The target is DUF4783 domain-containing protein from Bacteroidota.

Target sequence: MQRLFIILFLAVSGQIFGQGEAAFFTAFKNNDIPVIENYLEQQLDFCLFENQQFLSNKEVSAQLKKFLSSNKVVAVEVLHKGTSKNGNAQYKVAKLITANDTYRLFVFSSGAINAKSIKELRIDKF

Starting nanobody, numbered sequentially along the chain: QVQLVETGGGLVQPGGSLRLSCTASGFTFSSYMMTWYRQAPGKQRELVAVILERRDFTNYTDSVRGRFTISRDNTKNMVYLQMNSLKPEDTAVYYCNVLLRESWGQGTQVTVSS

Predicted complex (target, then binder):
């Protein structure tokens, strides 16, 4: 009886947590490029230090792999968030804390951050 | 160097209107979400409005919704705040910012008093 309640509770929690925003930001900390890529639309706006491009999700994930290999993230802190009037767009601003520097991550999504929802990523220095 | 210069503040009676302007330089203006903040005496700086025009995205803090309108002109690197139906509680120094940066201008004082 207690095991069934624990399993059901964990399954519900895992389903919500593992598919949502928290898993996306955790993937930056874990350098989990395949997980990050799965949140990206097939093509999206990507900006790395003023270099604005419109790229495939695979091209973006390749650039992120290079960036995160040189800038290992130890923590992610969401600083600000907002939702459009009709609820179908959201943004998040997060701090990527690394051993050498901190970086600002901007995320724009169609609705909540979920699989194939991210329309734009930006990484800047503070 | 990111530079932000706010203008258009002043003294106005309750119910009045002001239009604030912000000139921005030192970054690719059209790419970034722009914001207005305000800071009343003895209070923390608070977000007032945000705009990302290329995504048709605007939002406001609840206390100004329906009274204030944020807009921008990417050809002039300017962001604006039209403030209507002003109340004494809108009294503050108003700042524009590129949400993501720690650079702040001097701000512009808005005082709503009879």
């Amino acid at each position: 009886m207690q095991r069934l309640f624990i399993i059901l509770f964990l399954a519900v929690s895992g389903q919500i947590f593992g598919q949502g925003e928290a898993a996306f930001f955790t993937a930056f900390k874990n350098n989990d490029i395949p997980v990050i890529e799965n949140y990206l639309e097939q093509q999206l706006d990507f900006c790395l230090f003023e270099n604005q491009q419109f790229l495939s999700n695979k091209e973006v994930s390749a650039q992120l792999k290079k960036f995160l290999s040189s800038n290992k993230v130890v923590a992610v802190e969401v600083l600000h968030k907002g939702t459009s009037k009709n609820g179908n767009a959201q943004y998040k601003v997060a701090k990527l804390i690394t051993a050498n520097d901190t970086y600002r991550l901007f995320v724009f999504s169609s609705g909540a951050i979920n699989a194939k929802s991210i329309k734009e990523l930006r990484i800047d220095k503070f | 160097q990111v530079q932000l210069v706010e203008t258009g503040g002043g003294l106005v009676q309750p119910g009045g209107s002001l239009r604030l302007s912000c000139t921005a330089s030192g970054f690719t203006f059209s790419s970034y979400m722009m914001t207005w903040y305000r800071q009343a005496p003895g209070k923390q700086r608070e977000l007032v409005a945000v705009i990302l025009e290329r995504r048709d995205f605007t939002n406001y803090t609840d206390s100004v919704r329906g009274r204030f309108t944020i807009s921008r002109d990417n050809t002039k690197n300017m962001v604006y705040l039209q403030m209507n139906s002003l109340k004494p509680e809108d009294t503050a120094v108003y700042y524009c910012n590129v949400l993501l940066r720690e650079s702040w201008g001097q701000g512009t004082q808005v005082t709503v008093s009879s």

Every structure and every binding outcome below is computed from models, not measured.

## Trial 1

Owing to Tyr32Phe and Met33Arg, the complex is predicted to weaken by a large margin against the starting design, the first incumbent, which stays. Both residues sit in CDR1. Tyr32 hydrogen-bonds to target Glu50 and Asp124, and Met33 rests against target Tyr91 and Phe106. The variant yields no reliable pose, so its new contacts are unknown. One likely problem is a charged arginine facing two aromatic rings.

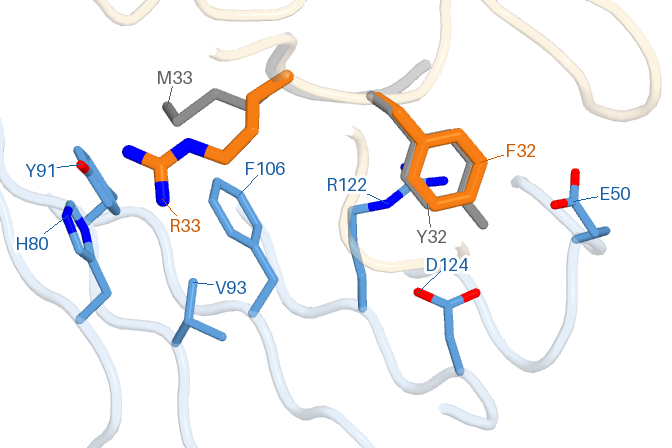
Tyr32Phe and Met33Arg laid onto the earlier design's pose, with the old side chains gray, the new ones orange and target residues including Glu50, Tyr91, Phe106 and Asp124 blue. Each close-up shows one of several predicted models, with close polar atoms joined by dashes; some don't hold up in repeat predictions, and the text doesn't count them.

## Trial 2

Scored next: Arg54Asn with Phe57Leu. Verdict: a large predicted loss, and the incumbent stays. In CDR2, Arg54 forms a salt bridge with target Glu120, though it also lies near the like-charged Arg122. Phe57 covers Thr83, Ser84, Ala89, Tyr91 and Phe108. The model finds no dependable placement for the variant. Asparagine cannot replace arginine's charge, which may contribute to the loss.

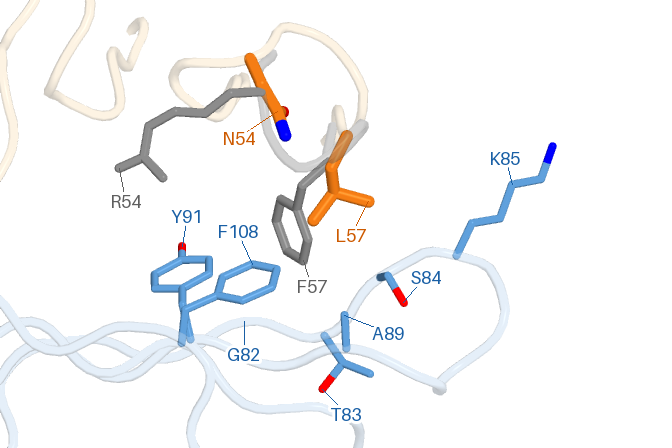
Phe57Leu and Arg54Asn laid onto the earlier design's pose, near target Thr83, Ser84, Ala89, Tyr91 and Phe108.

## Trial 3

The outcome of Leu100Gly and Arg101Gly for engagement of the target is a large predicted loss, so the incumbent stays. In CDR3, Leu100 lies against target Val93, while Arg101 sits close to Arg104, a like charge. Again no trustworthy pose emerges. Glycine has no side chain to cover Val93, a plausible part of the cost; removing the Arg101 charge does not rescue the pair.

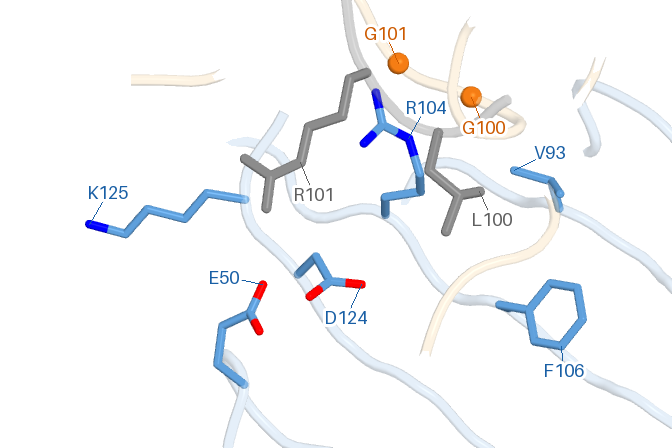
Leu100Gly and Arg101Gly laid onto the earlier design's pose, near target Val93, Arg104, Asp124 and Lys125.

## Trial 4

In the Tyr32Trp, Leu52Val and Leu99Ile variant, predicted recognition of the target is poorer, and the incumbent stays. Trp32 gives up the hydrogen bonds to Glu50 and Asp124 and lies against Arg104 instead. In CDR2, Val52 keeps Phe106 but loses Phe108. In CDR3, Ile99 keeps Val93 and exchanges Tyr91 for His80. The missing polar contacts of Tyr32 may matter, but the three mutations cannot be separated.

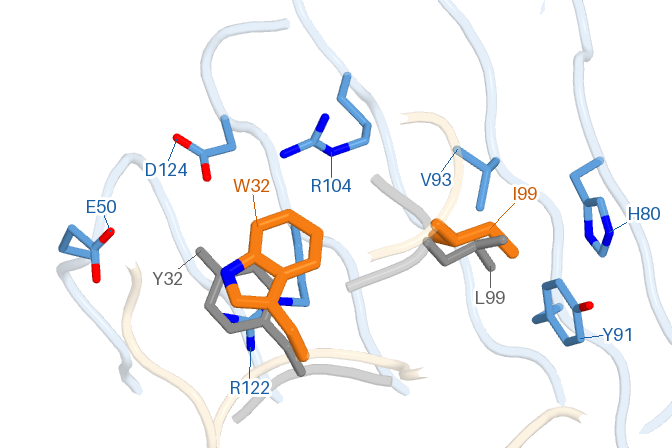
Tyr32Trp and Leu99Ile, with target Glu50, His80, Tyr91, Val93, Arg104 and Asp124 among the residues drawn.

## Trial 5

What Ser31Leu and Glu102Asp produce, where the target is concerned, is tighter predicted binding. Ser31, in CDR1, only grazes Gln52 and Arg122; Leu31 settles against Glu50 and Gln52, and its backbone hydrogen-bonds to Arg122. In CDR3, Asp102 keeps both the negative charge and the contact with Phe126, which Arg101 now meets too. The larger side chain at position 31 probably helps by covering more surface. Leu31 and Asp102 carry forward in the new incumbent.

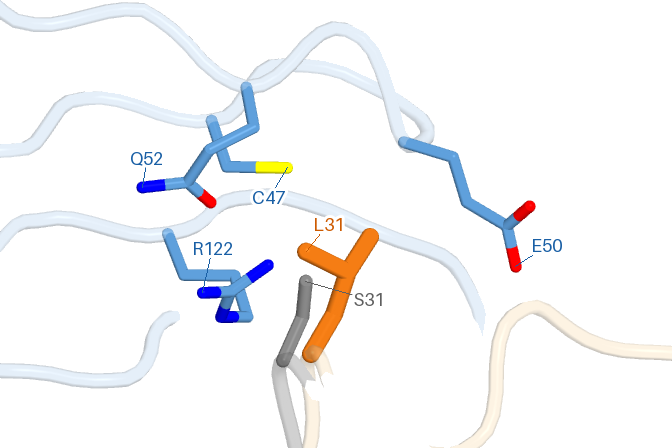
Ser31Leu, with target Cys47, Glu50, Gln52 and Arg122.

## Trial 6

Owing to Thr28Ser, Leu52Val and Phe57Ile, the complex is predicted to hold about as well as before, and the incumbent stays. Ser28, in CDR1, retains a hydrogen bond to Glu50 but not the backbone one. Val52 meets Tyr91 and Phe106, without Phe108. Ile57 keeps Ser84, Tyr91 and Phe108 while losing Thr83 and Ala89. The nonpolar character of positions 52 and 57 survives, which may be why the combination is tolerated.

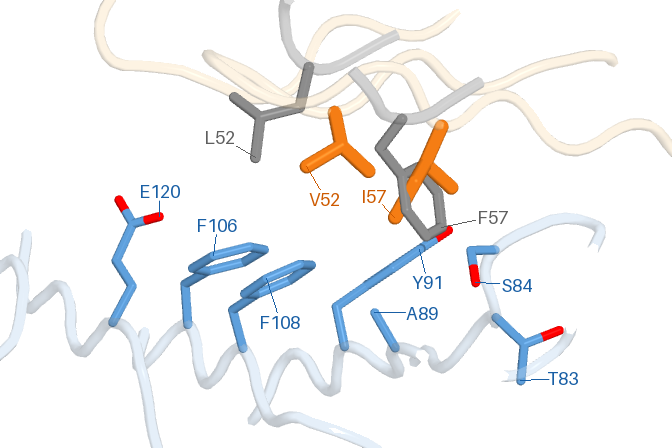
Phe57Ile and Leu52Val, with target Thr83, Ser84, Ala89, Tyr91, Phe106 and Phe108 among the residues drawn.

## Trial 7

Scored next: Thr28Ser with Met33Leu. Verdict: a predicted loss, and the incumbent stays. Ser28 again keeps only one of the two kinds of hydrogen bond to Glu50, and Leu33 keeps Tyr91 but not Phe106. In CDR3, the Leu99 backbone hydrogen bond to Arg104 disappears, as do Arg101's contacts with Phe126 and the backbone of Lys125. These CDR3 losses may explain more than the two modest substitutions themselves.

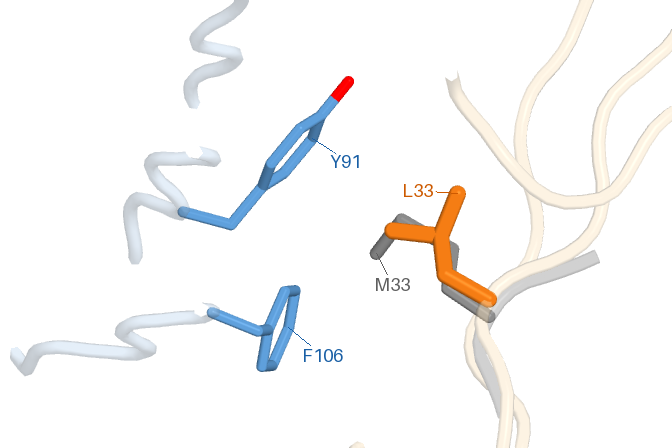
Met33Leu, with target Tyr91 and Phe106.

## Trial 8

The outcome of Tyr32Thr and Phe57Leu for engagement of the target is a large predicted loss, and the incumbent stays. Tyr32 hydrogen-bonds to Glu50 and lies along Arg122; Thr32 makes no lasting contact. Leu57 reaches only Ser84 and Phe108, leaving Thr83, Ala89 and Tyr91. New salt bridges, from Glu53 to Arg122 and from Arg54 to Asp45, do not compensate. Both new side chains are smaller, so lost coverage is a reasonable suspect.

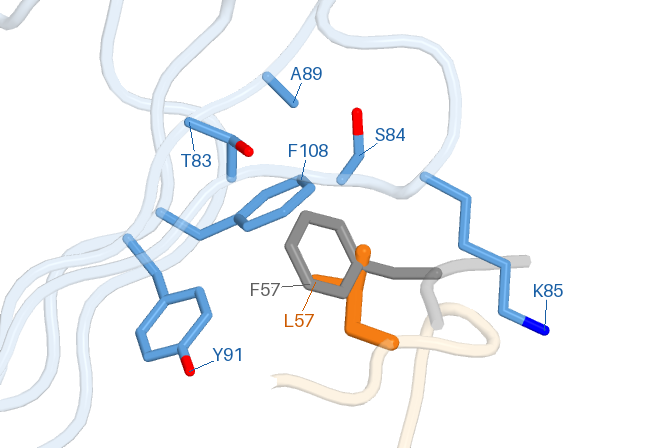
Phe57Leu, with target Thr83, Ser84, Lys85, Ala89, Tyr91 and Phe108.

## Trial 9

In the Leu31Arg, Leu99Tyr and Leu100Met variant, predicted recognition of the target is far poorer, and the incumbent stays. Arg31 bonds to the backbone of Glu50 but no longer covers Gln52. Tyr99 gains a hydrogen bond to His80 and touches Arg104, yet gives up Tyr91. Met100 leaves Leu79, His80 and Val93 for Arg104. The loss of nonpolar contact at position 100 may contribute, though all three mutations arrive together.

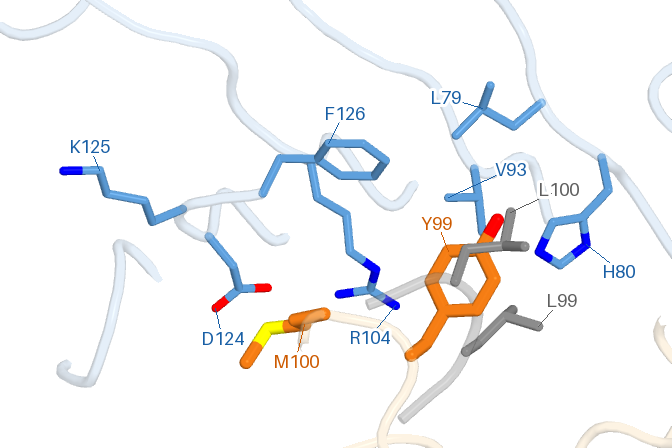
Leu99Tyr and Leu100Met, with target Leu79, His80, Val93 and Arg104 among the residues drawn.

## Trial 10

What Tyr32Asp and Arg55Lys produce, where the target is concerned, is much weaker predicted binding, and the incumbent stays. Arg55, in CDR2, forms salt bridges with Asp45 and Glu120 and bonds to the backbone of Lys119. The variant has no dependable pose, so whether Lys55 keeps these is unknown. Asp32 is a likelier culprit, since it brings a negative charge to Glu50, also negative, but nothing here isolates it.

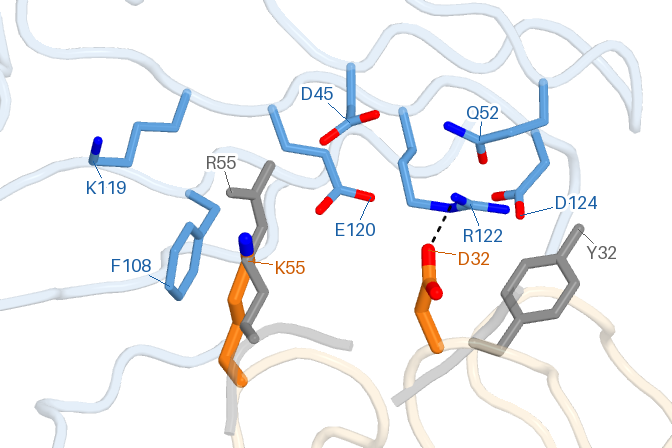
Tyr32Asp and Arg55Lys, with target Asp45, Lys119, Glu120, Arg122 and Asp124 among the residues drawn.

## Trial 11

Owing to Val50Leu and Arg54Glu, the complex is predicted to weaken greatly, and the incumbent stays. Val50, in CDR2, only skims Tyr91, whereas Arg54 has its salt bridge with Glu120. No firm pose is returned. Glutamate reverses the charge and would face Glu120 with a like one, a probable source of trouble.

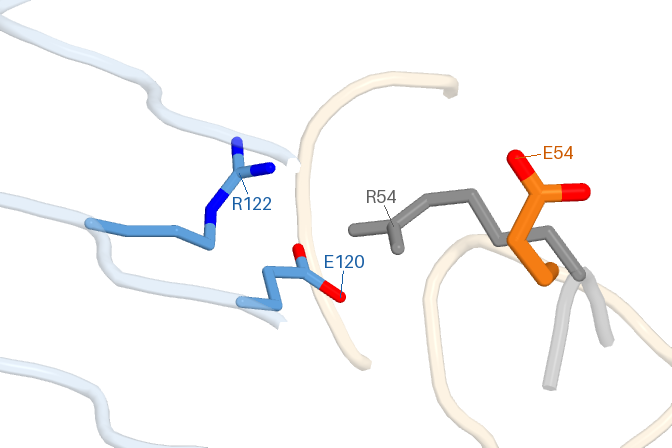
Arg54Glu, with target Glu120 and Arg122.

## Trial 12

Scored next: Leu100Lys with Asp102Asn. Verdict: a large predicted loss, and the incumbent stays. Lys100 finds a salt bridge with Glu50 and lies near Asp124, but abandons Leu79, His80 and Val93. Asn102 has only slight contact with Arg104 and Phe126. The new salt bridge apparently does not repay the nonpolar contact given up, though Asp102Asn may also contribute.

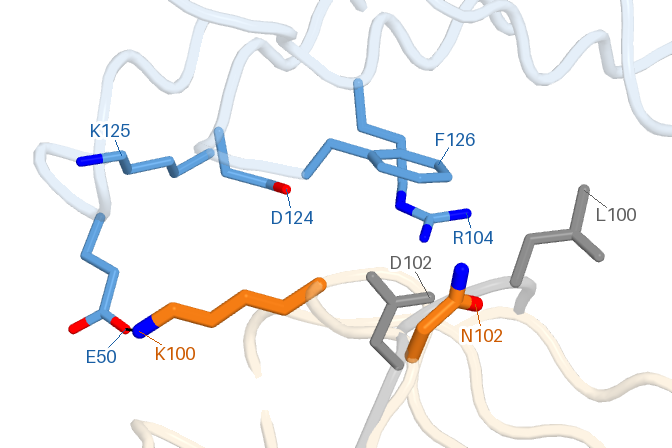
Leu100Lys and Asp102Asn, the old binder laid onto the new pose, with target Glu50, Arg104, Asp124, Lys125 and Phe126.

## Trial 13

The outcome of Leu31Met and Phe57Ser for engagement of the target is a large predicted loss, and the incumbent stays. Leu31 lies against Glu50 and Gln52, and Phe57 spans Thr83 to Phe108. The variant has no well-defined pose. Serine is small and polar where a large aromatic ring was, so Phe57Ser is the more suspect change, without proof.

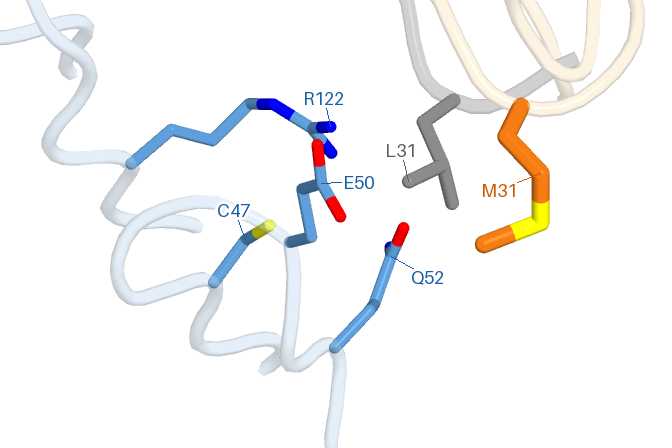
Leu31Met, with target Cys47, Glu50, Gln52 and Arg122.

## Trial 14

In the Tyr32His and Asp102Trp variant, predicted recognition of the target is far poorer, and the incumbent stays. His32 makes only loose contact with Glu50, Arg122 and Asp124, where Tyr32 has a hydrogen bond to Glu50. Trp102 loses Phe126 and holds nothing in its place. Tryptophan's bulk and lack of charge may suit this spot poorly; Leu99 also loses Tyr91.

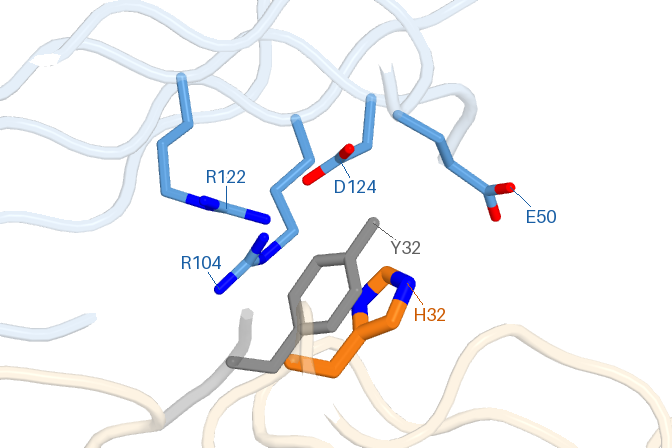
Tyr32His, with target Glu50, Arg104, Arg122 and Asp124.

## Trial 15

What Thr58Ser, Leu99Glu and Leu100Phe produce, where the target is concerned, is tighter predicted binding. Position 58, in CDR2, has no lasting contact before or after. Glu99 leaves the nonpolar patch to form a salt bridge with Arg122 and lie against Arg104, despite nearby Asp124. Phe100 covers His80, Tyr91 and Val93. Opposite charge at 99 and an aromatic ring at 100 plausibly work together. Ser58, Glu99 and Phe100 carry forward in the new incumbent.

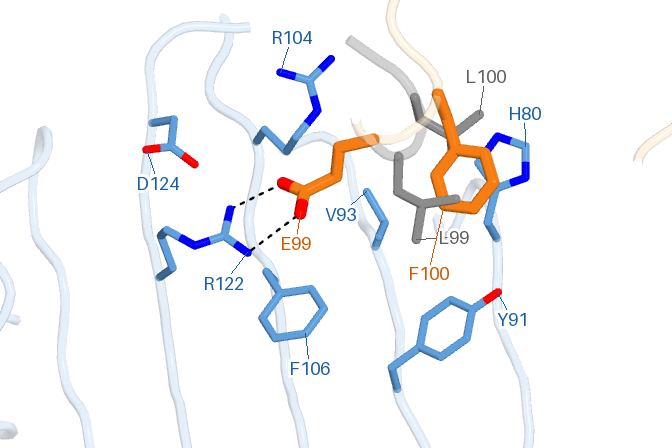
Leu99Glu and Leu100Phe, with target His80, Tyr91, Val93, Arg104 and Arg122 among the residues drawn.

## Trial 16

Owing to Arg55Gly and Phe57Tyr, the complex is predicted to weaken by a large margin, and the incumbent stays. Arg55 bridges Asp45 and Glu120, and Phe57 covers Thr83, Ser84, Ala89 and Tyr91. No convincing pose results. Glycine cannot form either salt bridge, which may account for much of the loss; the effect of Tyr57 remains unresolved.

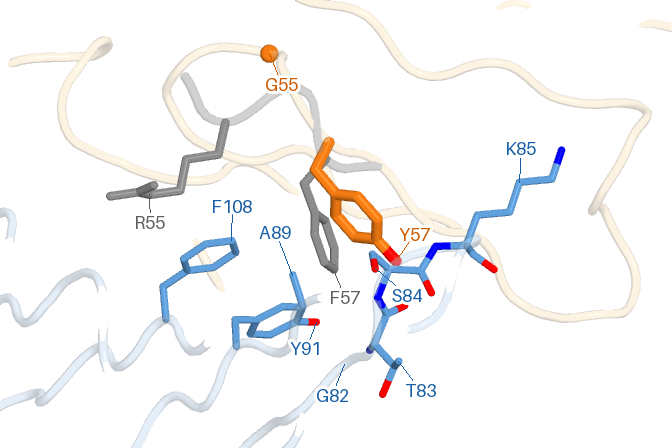
Phe57Tyr and Arg55Gly laid onto the earlier design's pose, near target Thr83, Ser84, Ala89, Tyr91 and Phe108.

## Trial 17

Scored next: Phe100Arg with Arg101Leu. Verdict: a large predicted loss, and the incumbent stays. Arg100 leaves His80, Tyr91 and Val93 and ends up beside Arg104, while bonding to the backbone of Lys125. Leu101 has no steady partner. The whole binder shifts, and Leu31 loses Glu50 and its backbone bond to Arg122. Placing positive charge near Arg104 is a likely handicap.

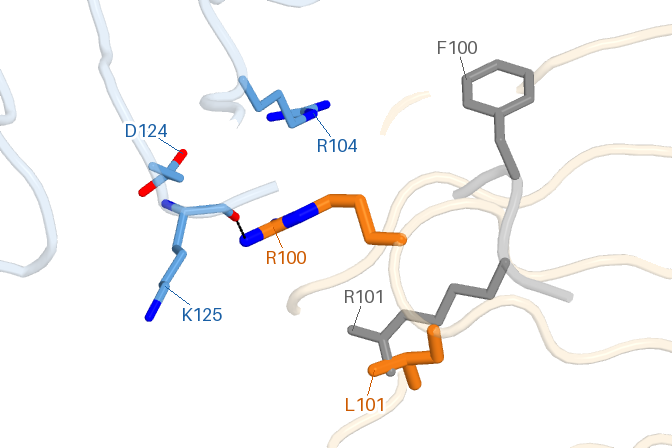
Phe100Arg and Arg101Leu, the old binder laid onto the new pose, with target Arg104, Asp124 and Lys125.

## Trial 18

The outcome of Phe57Leu and Asn59Asp for engagement of the target is a predicted loss, and the incumbent stays. Leu57 touches Ser84 and Phe108 but not Thr83, Ala89 or Tyr91. Asn59, in CDR2, bonds to the backbone of Thr83; Asp59 merely brushes that residue. Phe100 also loses Tyr91. Reduced coverage by the smaller Leu57 may be one cause.

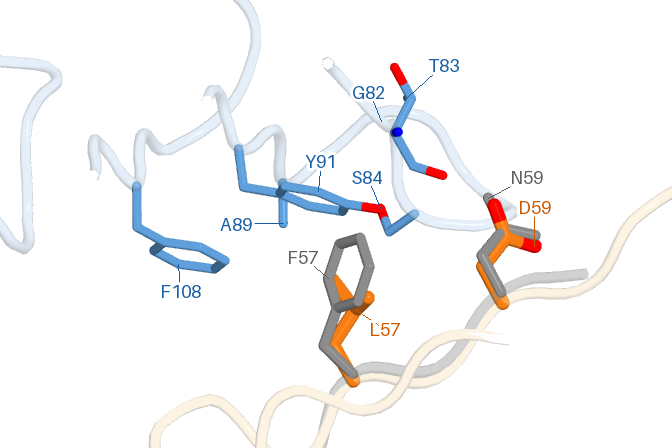
Phe57Leu and Asn59Asp, with target Thr83, Ser84, Ala89, Tyr91 and Phe108 among the residues drawn.

## Trial 19

In the Met33Leu and Arg55Lys variant, predicted recognition of the target is better. Leu33 keeps Tyr91 and loses Phe106. Lys55 preserves the salt bridges with Asp45 and Glu120, the contact with Phe108 and the bond to the backbone of Lys119. Retained positive charge explains why Lys55 is tolerated, but the contacts do not clearly explain the gain. Leu33 and Lys55 carry forward.

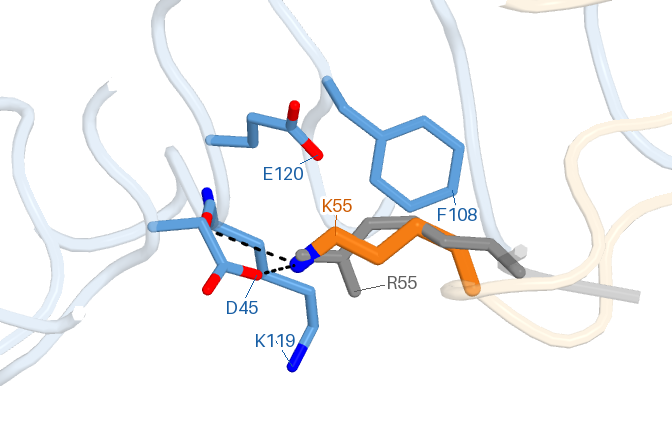
Arg55Lys, with target Asp45, Phe108, Lys119 and Glu120.

## Final design

The last incumbent is the overall best, predicted to bind far better than the starting design. It carries Leu31, Leu33, Lys55, Ser58, Glu99, Phe100 and Asp102.

Final sequence: QVQLVETGGGLVQPGGSLRLSCTASGFTFSLYLMTWYRQAPGKQRELVAVILERKDFSNYTDSVRGRFTISRDNTKNMVYLQMNSLKPEDTAVYYCNVEFRDSWGQGTQVTVSS

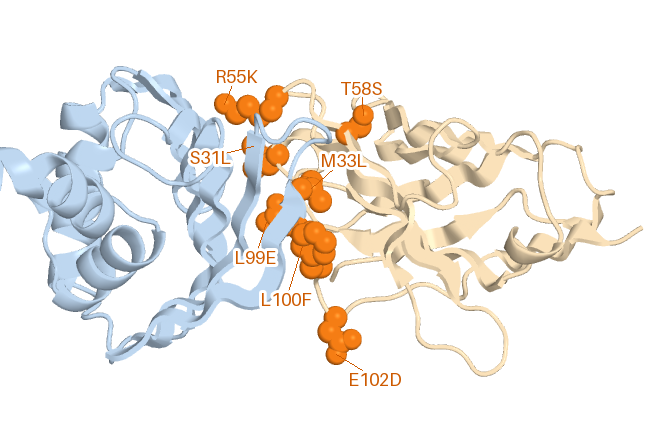
The whole final complex, with the target pale blue, the binder pale orange and the side chains that differ from the start as orange spheres.

## What this target wants from a binder

The predictions favor a binder that matches a nonpolar patch and the charged residues around it. The patch includes target Tyr91, Val93, Phe106 and Phe108. Position 100 meets it best with phenylalanine: glycine, methionine, lysine and arginine all appear in losing combinations. Phe57 is also worth keeping. Isoleucine is tolerated there in one combination, but leucine, serine and tyrosine occur only in losses. Leucine or valine serves at position 52, while position 33 accepts leucine in one background and not clearly in another; arginine there accompanies a large loss.

Charge needs matching. Position 55 wants a positive side chain for Asp45 and Glu120, with lysine present in the best design and glycine in a loss. Arg54 pairs with Glu120, and its asparagine and glutamate replacements both accompany losses. Glu99 suits Arg104 and Arg122, whereas isoleucine and tyrosine there come with losses.

At the edge, Leu31 is favored over the original serine, and Tyr32 looks valuable, since all five of its other replacements besides phenylalanine, like phenylalanine itself, fall in losing variants. Asp102 is preferable to asparagine or tryptophan in the combinations tried, and Asn59 is best left alone. What to avoid is lost bulk at 57, charge facing the nonpolar patch, and negative charge near Glu50 or Glu120. Because nearly every trial joins several mutations, these remain leanings for single positions, not settled rules.